Client: My target is competence protein J (ComJ) from Nitrobacteraceae, or possibly one domain of it. Where does my 66-residue minibinder sit on it?

Target sequence: MSITCPCELIGRDLLIEVDFANHCYTEKFVEGVHTIEQILLTEAEDRHRVFCPVRYGLSKQLPDLIKELPKCRVHQTSQSRNYVFVVPLKLQGKPYEIYFMLQRSAGGTAFDLRLTVESAYIDDDGSNVRRRPNKIRFVVLAHKVLTNQPVKFAPR

Starting binder: QKSKSSFDYDLSILPKFLKNATKNLFKILSKMIKKGASSKEIKKFFLKYFLFLKKIIFQLLSFFFQ

Computed backbone of the complex, before any changes:
């Protein structure tokens, strides 16, 4: 999957490759709730992952939502190079939070940037968004990543 | 009703899902062999794991399986 993002500062559209990580459709293994045959994969430090029908069902919207990113603002997280796209879903009135990374593409590809959707889920209390949300327009973020500039932190 | 975008999403994640599930299956089987599990125990686990994979694959490919 790919999207295009206008970049006025360089006078052309950026071509962005999109990838979806397993946390979009998996959840943490919980002893006593899950059984060993339900484990799909194991991450570092023996973090086992199990298929999550709820996360999977929500994640089917991700392609359409990601196509809208170039028109939107995104929030910074406390972690460097991690961002969250918050979508107000009508169901249950809770925000759908899409955590992503944005990186320069490897040489020898047609893509300018690579966007990895790391996880997506409904945040029950919305605490990450309600803290000190630093917002940046996605088009500005894409330009800063492309040109290897620091993403501006909004100090007080 | 399943959209074209939703179907393309399922097809994009399926290869990664299968790769990860296969790696995990062999890892568990290898551990069972090292602990001296019988061929009967290994076969039973393989069938249980395969049944779980089958259910998830049908969910991902529900467009193909009416």
């Amino acid at each position: 999957m790919s999207i295009t993002c206008p970049c006025e500062l360089i006078g052309r559209d950026l071509l962005i490759e999109v990838d979806f990580a397993n946390h979009c459709y998996t959840e943490k293994f919980v002893e006593g709730v899950h059984t060993i045959e339900q484990i799909l994969l194991t991450e570092a430090e023996d973090r086992h992952r199990v298929f999550c029908p709820v996360r999977y069902g929500l994640s089917k919207q991700l392609p359409d939502l990601i196509k809208e990113l170039p028109k939107c603002r995104v929030h910074q997280t406390s972690q460097s190079r991690n961002y969250v796209f918050v979508v107000p879903l009508k169901l249950q009135g809770k925000p759908y939070e899409i955590y992503f990374m944005l990186q320069r593409s490897a040489g020898g590809t047609a893509f300018d940037l690579r966007l990895t959707v790391e996880s997506a889920y409904i945040d029950d209390d919305g605490s990450n968004v309600r803290r000190r949300p630093n917002k940046i327009r996605f088009v500005v973020l894409a330009h800063k990543v492309l040109t290897n500039q620091p993403v501006k932190f909004a100090p007080r | 009703q399943k959209s074209k975008s939703s179907f393309d999403y399922d097809l994009s994640i399926l290869p990664k899902f299968l790769k990860n599930a296969t790696k995990n299956l062999f890892k568990i089987l290898s551990k069972m062999i090292k602990k001296g599990a019988s061929s009967k125990e290994i076969k039973k686990f393989f069938l249980k794991y395969f049944l779980f994979l089958k259910k998830i694959i049908f969910q991902l490919l529900s467009f193909f399986f009416q």

Consultant: Its two helices cover a site running from the target's Phe20 and Tyr25, through Ile36 to Leu41, to Phe51 and the helix bearing Tyr56 and Lys60. All structures and outcomes here are computed predictions, untested by experiment.

Client: What does the first trial, Ile13Val in the binder's first helix, do?

Consultant: Predicted affinity is far lower. Ile13 rests against the target's Tyr25 and Tyr56, whereas with valine the binder cannot be placed reliably. The shorter side chain may fail to reach those rings.

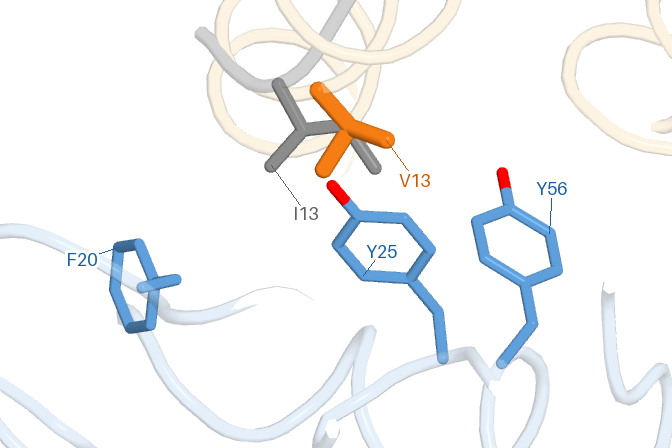
Ile13Val beside target Phe20, Tyr25 and Tyr56, with the old side chain gray, the new one orange and target residues blue. Only one of the repeated predictions is pictured each time, with dashes for its possible hydrogen bonds; the text counts only contacts that most of the models share.

Client: And Leu53Ile, in the second helix?

Consultant: It scores level with the incumbent, the best design so far, and is not kept. Neither isomer makes a lasting contact with the target.

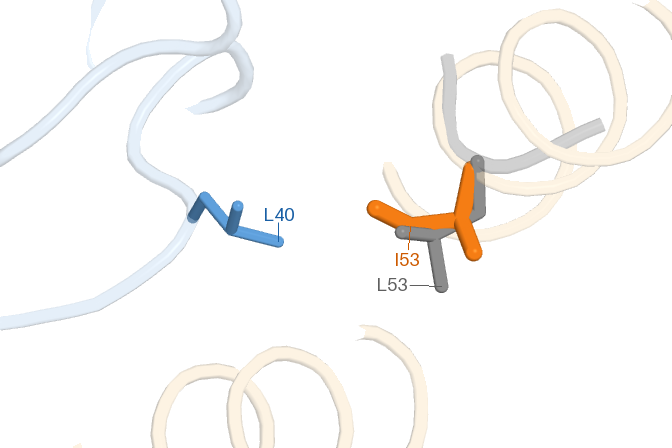
Leu53Ile near target Leu40.

Client: What about Asp10Trp, in the first helix?

Consultant: The substitution is predicted to be tolerated, without gain. Asp10 hydrogen-bonds to the target's Tyr56 and forms a salt bridge with its Lys60; tryptophan holds neither. Those bonds may contribute little overall, perhaps because water competes for them.

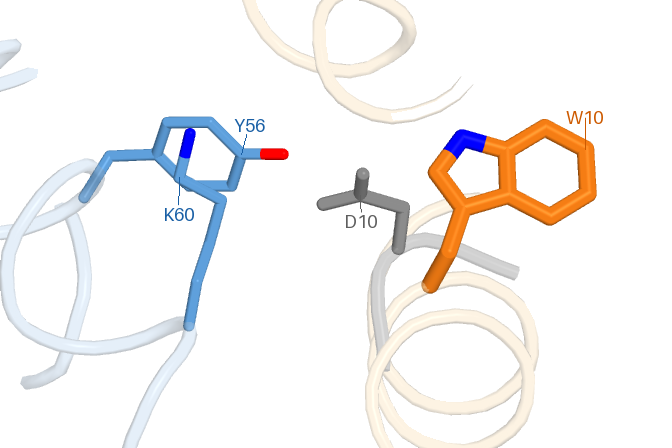
Asp10Trp with target Tyr56 and Lys60.

Client: How does Tyr49Phe fare in the second helix?

Consultant: Predicted affinity is about unchanged. Tyr49 lies against the target's Glu37 and hydrogen-bonds to its Ile39 backbone. Phenylalanine, lacking the hydroxyl, only grazes both, and binder Phe52 also leaves Glu37. These contacts seem dispensable here.

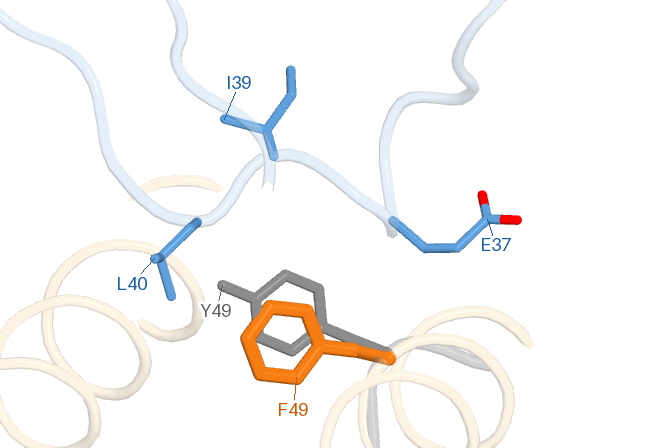
Tyr49Phe with target Glu37, Ile39 and Leu40.

Client: What happens with Ile13Met?

Consultant: This is expected to be a much weaker binder. Isoleucine's packing on the target's Tyr25 and Tyr56 again gives way to an uncertain placement. Since both shorter valine and flexible methionine suffer, the spot probably demands a particular shape as well as hydrophobicity.

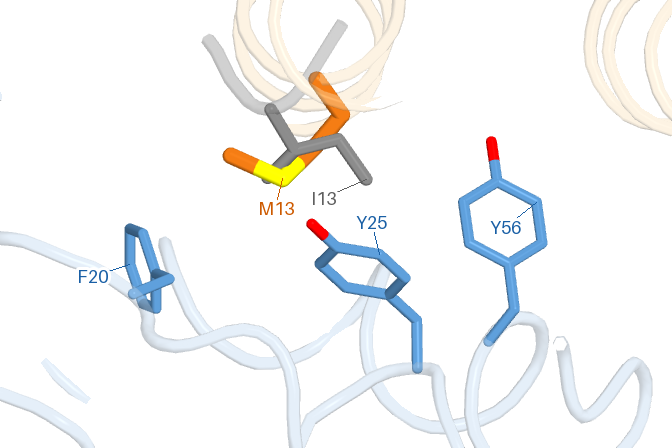
Ile13Met with target Phe20, Tyr25 and Tyr56.

Client: And Ile28Gln, in the first helix?

Consultant: It scores above the starting design and becomes the incumbent. Isoleucine only brushes the target's Ile36, and glutamine has no consistent partner, so the contacts do not explain the gain.

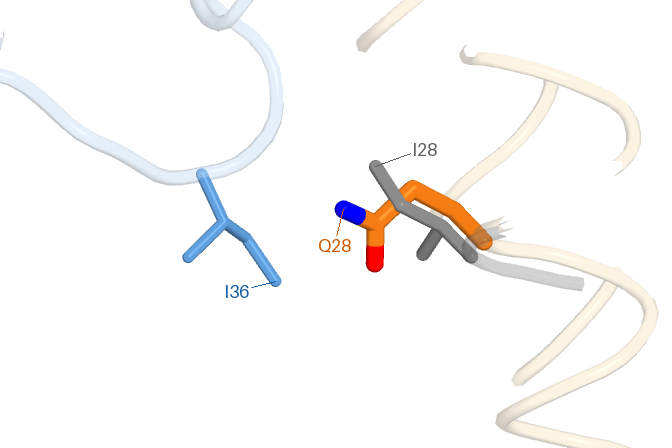
Ile28Gln near target Ile36.

Client: What about Asp10Phe, Asn20Ile and Phe52Tyr together?

Consultant: The modelled interaction is about as strong, so the incumbent stays. Phe10 gives up the target's Tyr56 and Lys60, while Ile20 keeps asparagine's contact with its Leu41. Tyr52 trades packing on target Glu37 for Leu40 and adds hydrogen bonds to the Gln38 and Phe51 backbones. Gains and losses may cancel.

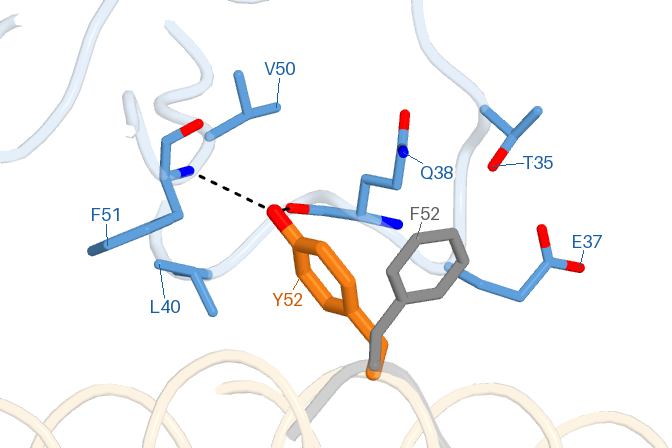
Phe52Tyr with target Glu37, Gln38, Leu40 and Phe51.

Client: And the trial combining Ser6Thr, Phe17Leu and Gln59Glu?

Consultant: The set is predicted to be tolerated, but is not carried forward. Position 6 still meets the target's Lys60, and position 59 its Phe51 and Tyr56. Leu17 retains target Leu40 and adds Tyr25. Largely preserved packing fits the unchanged result.

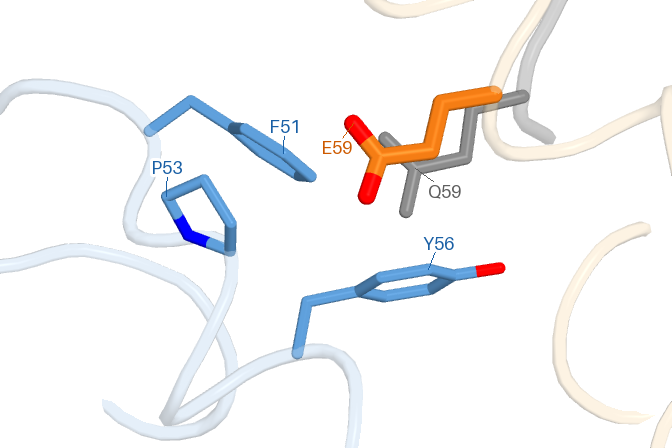
Gln59Glu with target Phe51, Pro53 and Tyr56.

Client: What does Tyr49Lys do?

Consultant: Predicted affinity is higher, and Lys49 joins Gln28 in the incumbent. Lysine keeps the packing on target Glu37 and restores the Ile39 backbone hydrogen bond, which tyrosine lacks in the previous incumbent. A positive charge near Glu37 plausibly helps, something phenylalanine cannot offer. Meanwhile, binder Gln28 bonds to the target's Ile36 backbone, and binder Asn24 shifts from target Ile39 to Leu41.

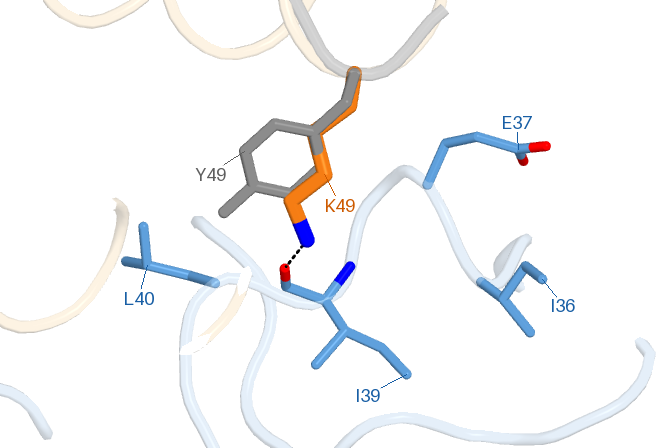
Tyr49Lys with target Ile36, Glu37, Ile39 and Leu40.

Client: How about Ser6Asn, Tyr9Trp and Leu53Gln?

Consultant: Together they are predicted to be severely damaging. Asn6 loses serine's hydrogen bond to target Lys60, and Gln53 loses a faint contact with target Leu40. Trp9 keeps tyrosine's partners, the target's Phe20, Ser59, Lys60 and Pro63, and adds Leu62. The larger ring may fit awkwardly, or position 53 may need a hydrophobic residue, but no single substitution can be blamed.

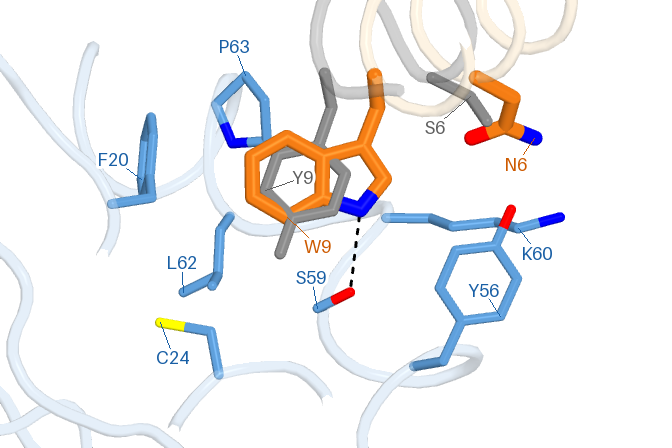
Tyr9Trp and Ser6Asn with target Phe20, Ser59, Lys60, Leu62 and Pro63.

Client: And Asn20Asp, Phe52Leu and Leu53Phe?

Consultant: The modelled interaction gets stronger, and all three enter the incumbent. Asp20 now touches the target's Leu40 as well as Leu41, while Leu52 preserves contact with its Glu37 and Gln38. Phe53 settles against target Gln38 and Leu40, where leucine hardly reached Leu40. Fuller coverage of that hydrophobic side chain may help, though the credit belongs to the set.

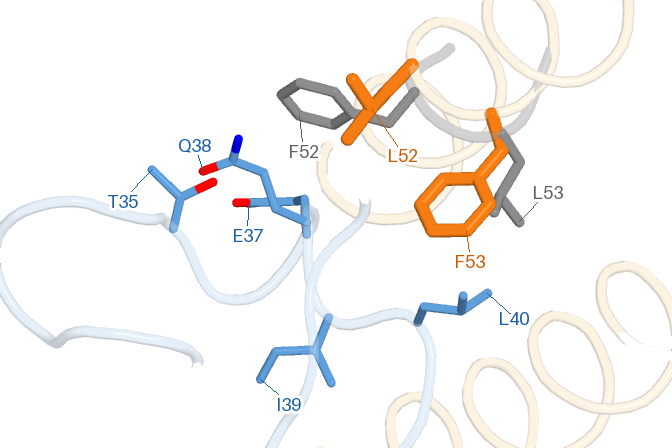
Phe52Leu and Leu53Phe with target Glu37, Gln38 and Leu40.

Client: What about Leu52His?

Consultant: It scores alongside the incumbent, so leucine stays. Histidine keeps the target's Gln38 but lets go of Glu37, while binder Phe17 and Asn24 pick up target Tyr25 and Ile39, respectively. Position 52 appears permissive.

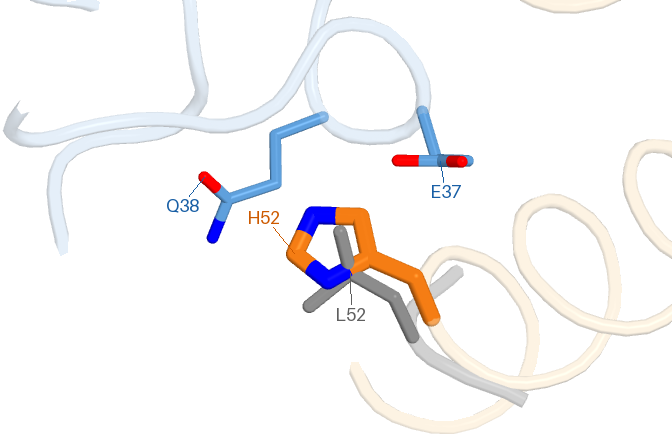
Leu52His with target Glu37 and Gln38.

Client: And Leu29Val, in the first helix?

Consultant: Predicted affinity hardly moves, and the incumbent stands. Neither residue steadily engages the target, which probably explains the indifference.

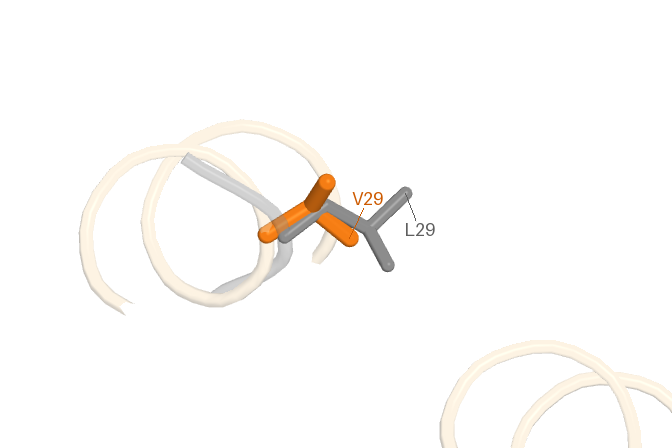
Leu29Val, with no target residue close enough to draw.

Client: What does Asp20Ile do?

Consultant: The modelled interaction gets much weaker. Isoleucine still contacts the target's Leu40 and Leu41, though binder Phe53 loses target Gln38. That scarcely explains so large a drop. Ile20 is tolerated in the earlier combination, so its cost may depend on its neighbours or on replacing aspartate rather than asparagine.

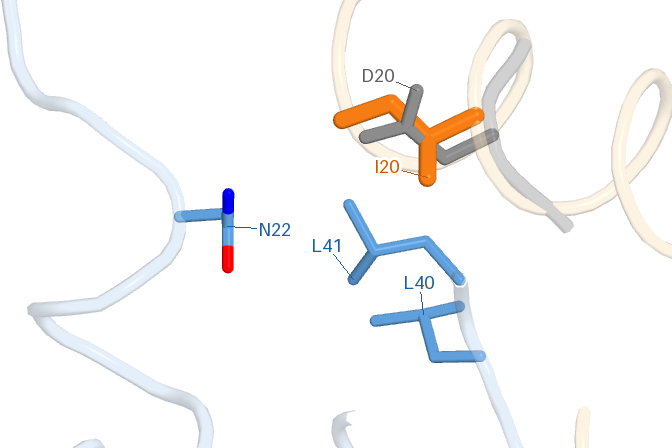
Asp20Ile with target Asn22, Leu40 and Leu41.

Client: How do Ser3Pro, Phe45Asn and Lys48Ile fare?

Consultant: They score far below the incumbent. Pro3, in a loop, loses a glancing contact with target Asp64. In the second helix, Asn45 abandons phenylalanine's packing on the target's Ile36 and Glu37, and Ile48 still touches Glu37 but offers no opposite charge. Binder Asp20, Gln28 and Phe53 also lose contacts. This end of the interface probably loosens, though the substitutions are not separated.

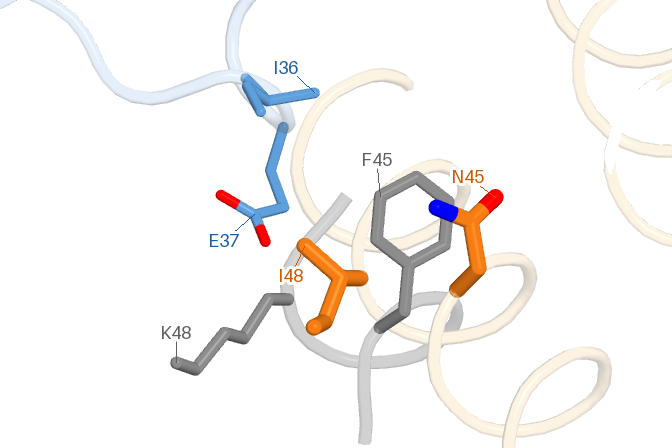
Phe45Asn and Lys48Ile with target Ile36 and Glu37.

Client: And Ser6Thr, Asp10Leu and Phe63Asp?

Consultant: The combination is predicted to be advantageous and becomes the incumbent. Thr6 leans on the target's Lys60, which serine only skimmed. Leu10 keeps the packing on target Tyr56 but surrenders the hydrogen bond to it and the Lys60 salt bridge. Asp63 takes over both from the second helix, where phenylalanine had no stable contact. Relocating the acid may allow polar bonds and hydrophobic cover together, but no substitution is isolated.

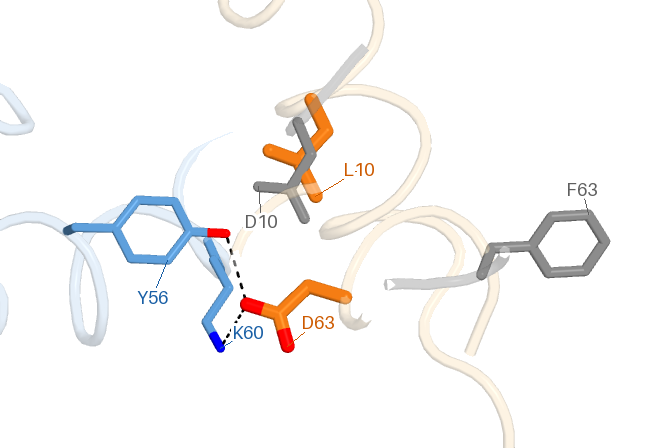
Asp10Leu and Phe63Asp with target Tyr56 and Lys60.

Client: Which design is best overall?

Consultant: That one, which is expected to be a far stronger binder than the start and has a confidently predicted interface. It carries Ser6Thr, Asp10Leu, Asn20Asp, Ile28Gln, Tyr49Lys, Phe52Leu, Leu53Phe and Phe63Asp.

Final binder: QKSKSTFDYLLSILPKFLKDATKNLFKQLSKMIKKGASSKEIKKFFLKKFLLFKKIIFQLLSDFFQ

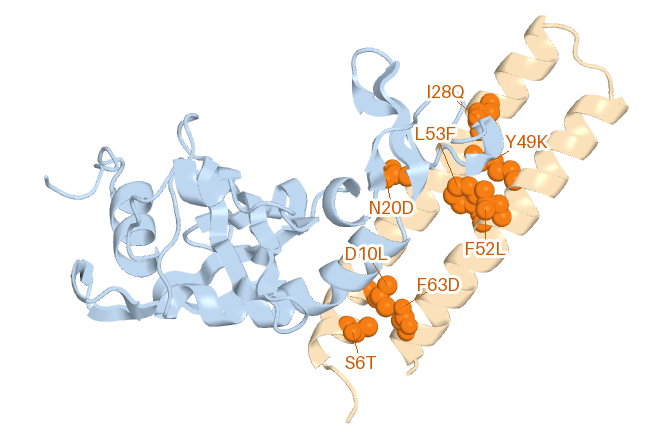
The final complex, with the target pale blue, the binder pale orange and side chains that differ from the start as orange spheres.

Client: So what does this target want from a binder?

Consultant: From single substitutions, the predictions favor isoleucine at binder position 13 against the target's Tyr25 and Tyr56, lysine at 49 beside its Glu37, aspartate over isoleucine at 20, and glutamine at 28.

Less directly, the combined trials favor Tyr9 against the target's Phe20 and Pro63, Phe45 and Lys48 around its Ile36 and Glu37, and Phe53 over its Leu40. They also favor hydrophobic Leu10 paired with acidic Asp63 at the target's Tyr56 and Lys60. Binder position 52 allows more variety.

Avoid valine or methionine at 13, replacing Asp20 with isoleucine, and the combinations that enlarge Tyr9 while making 53 polar or remove both Phe45 and Lys48.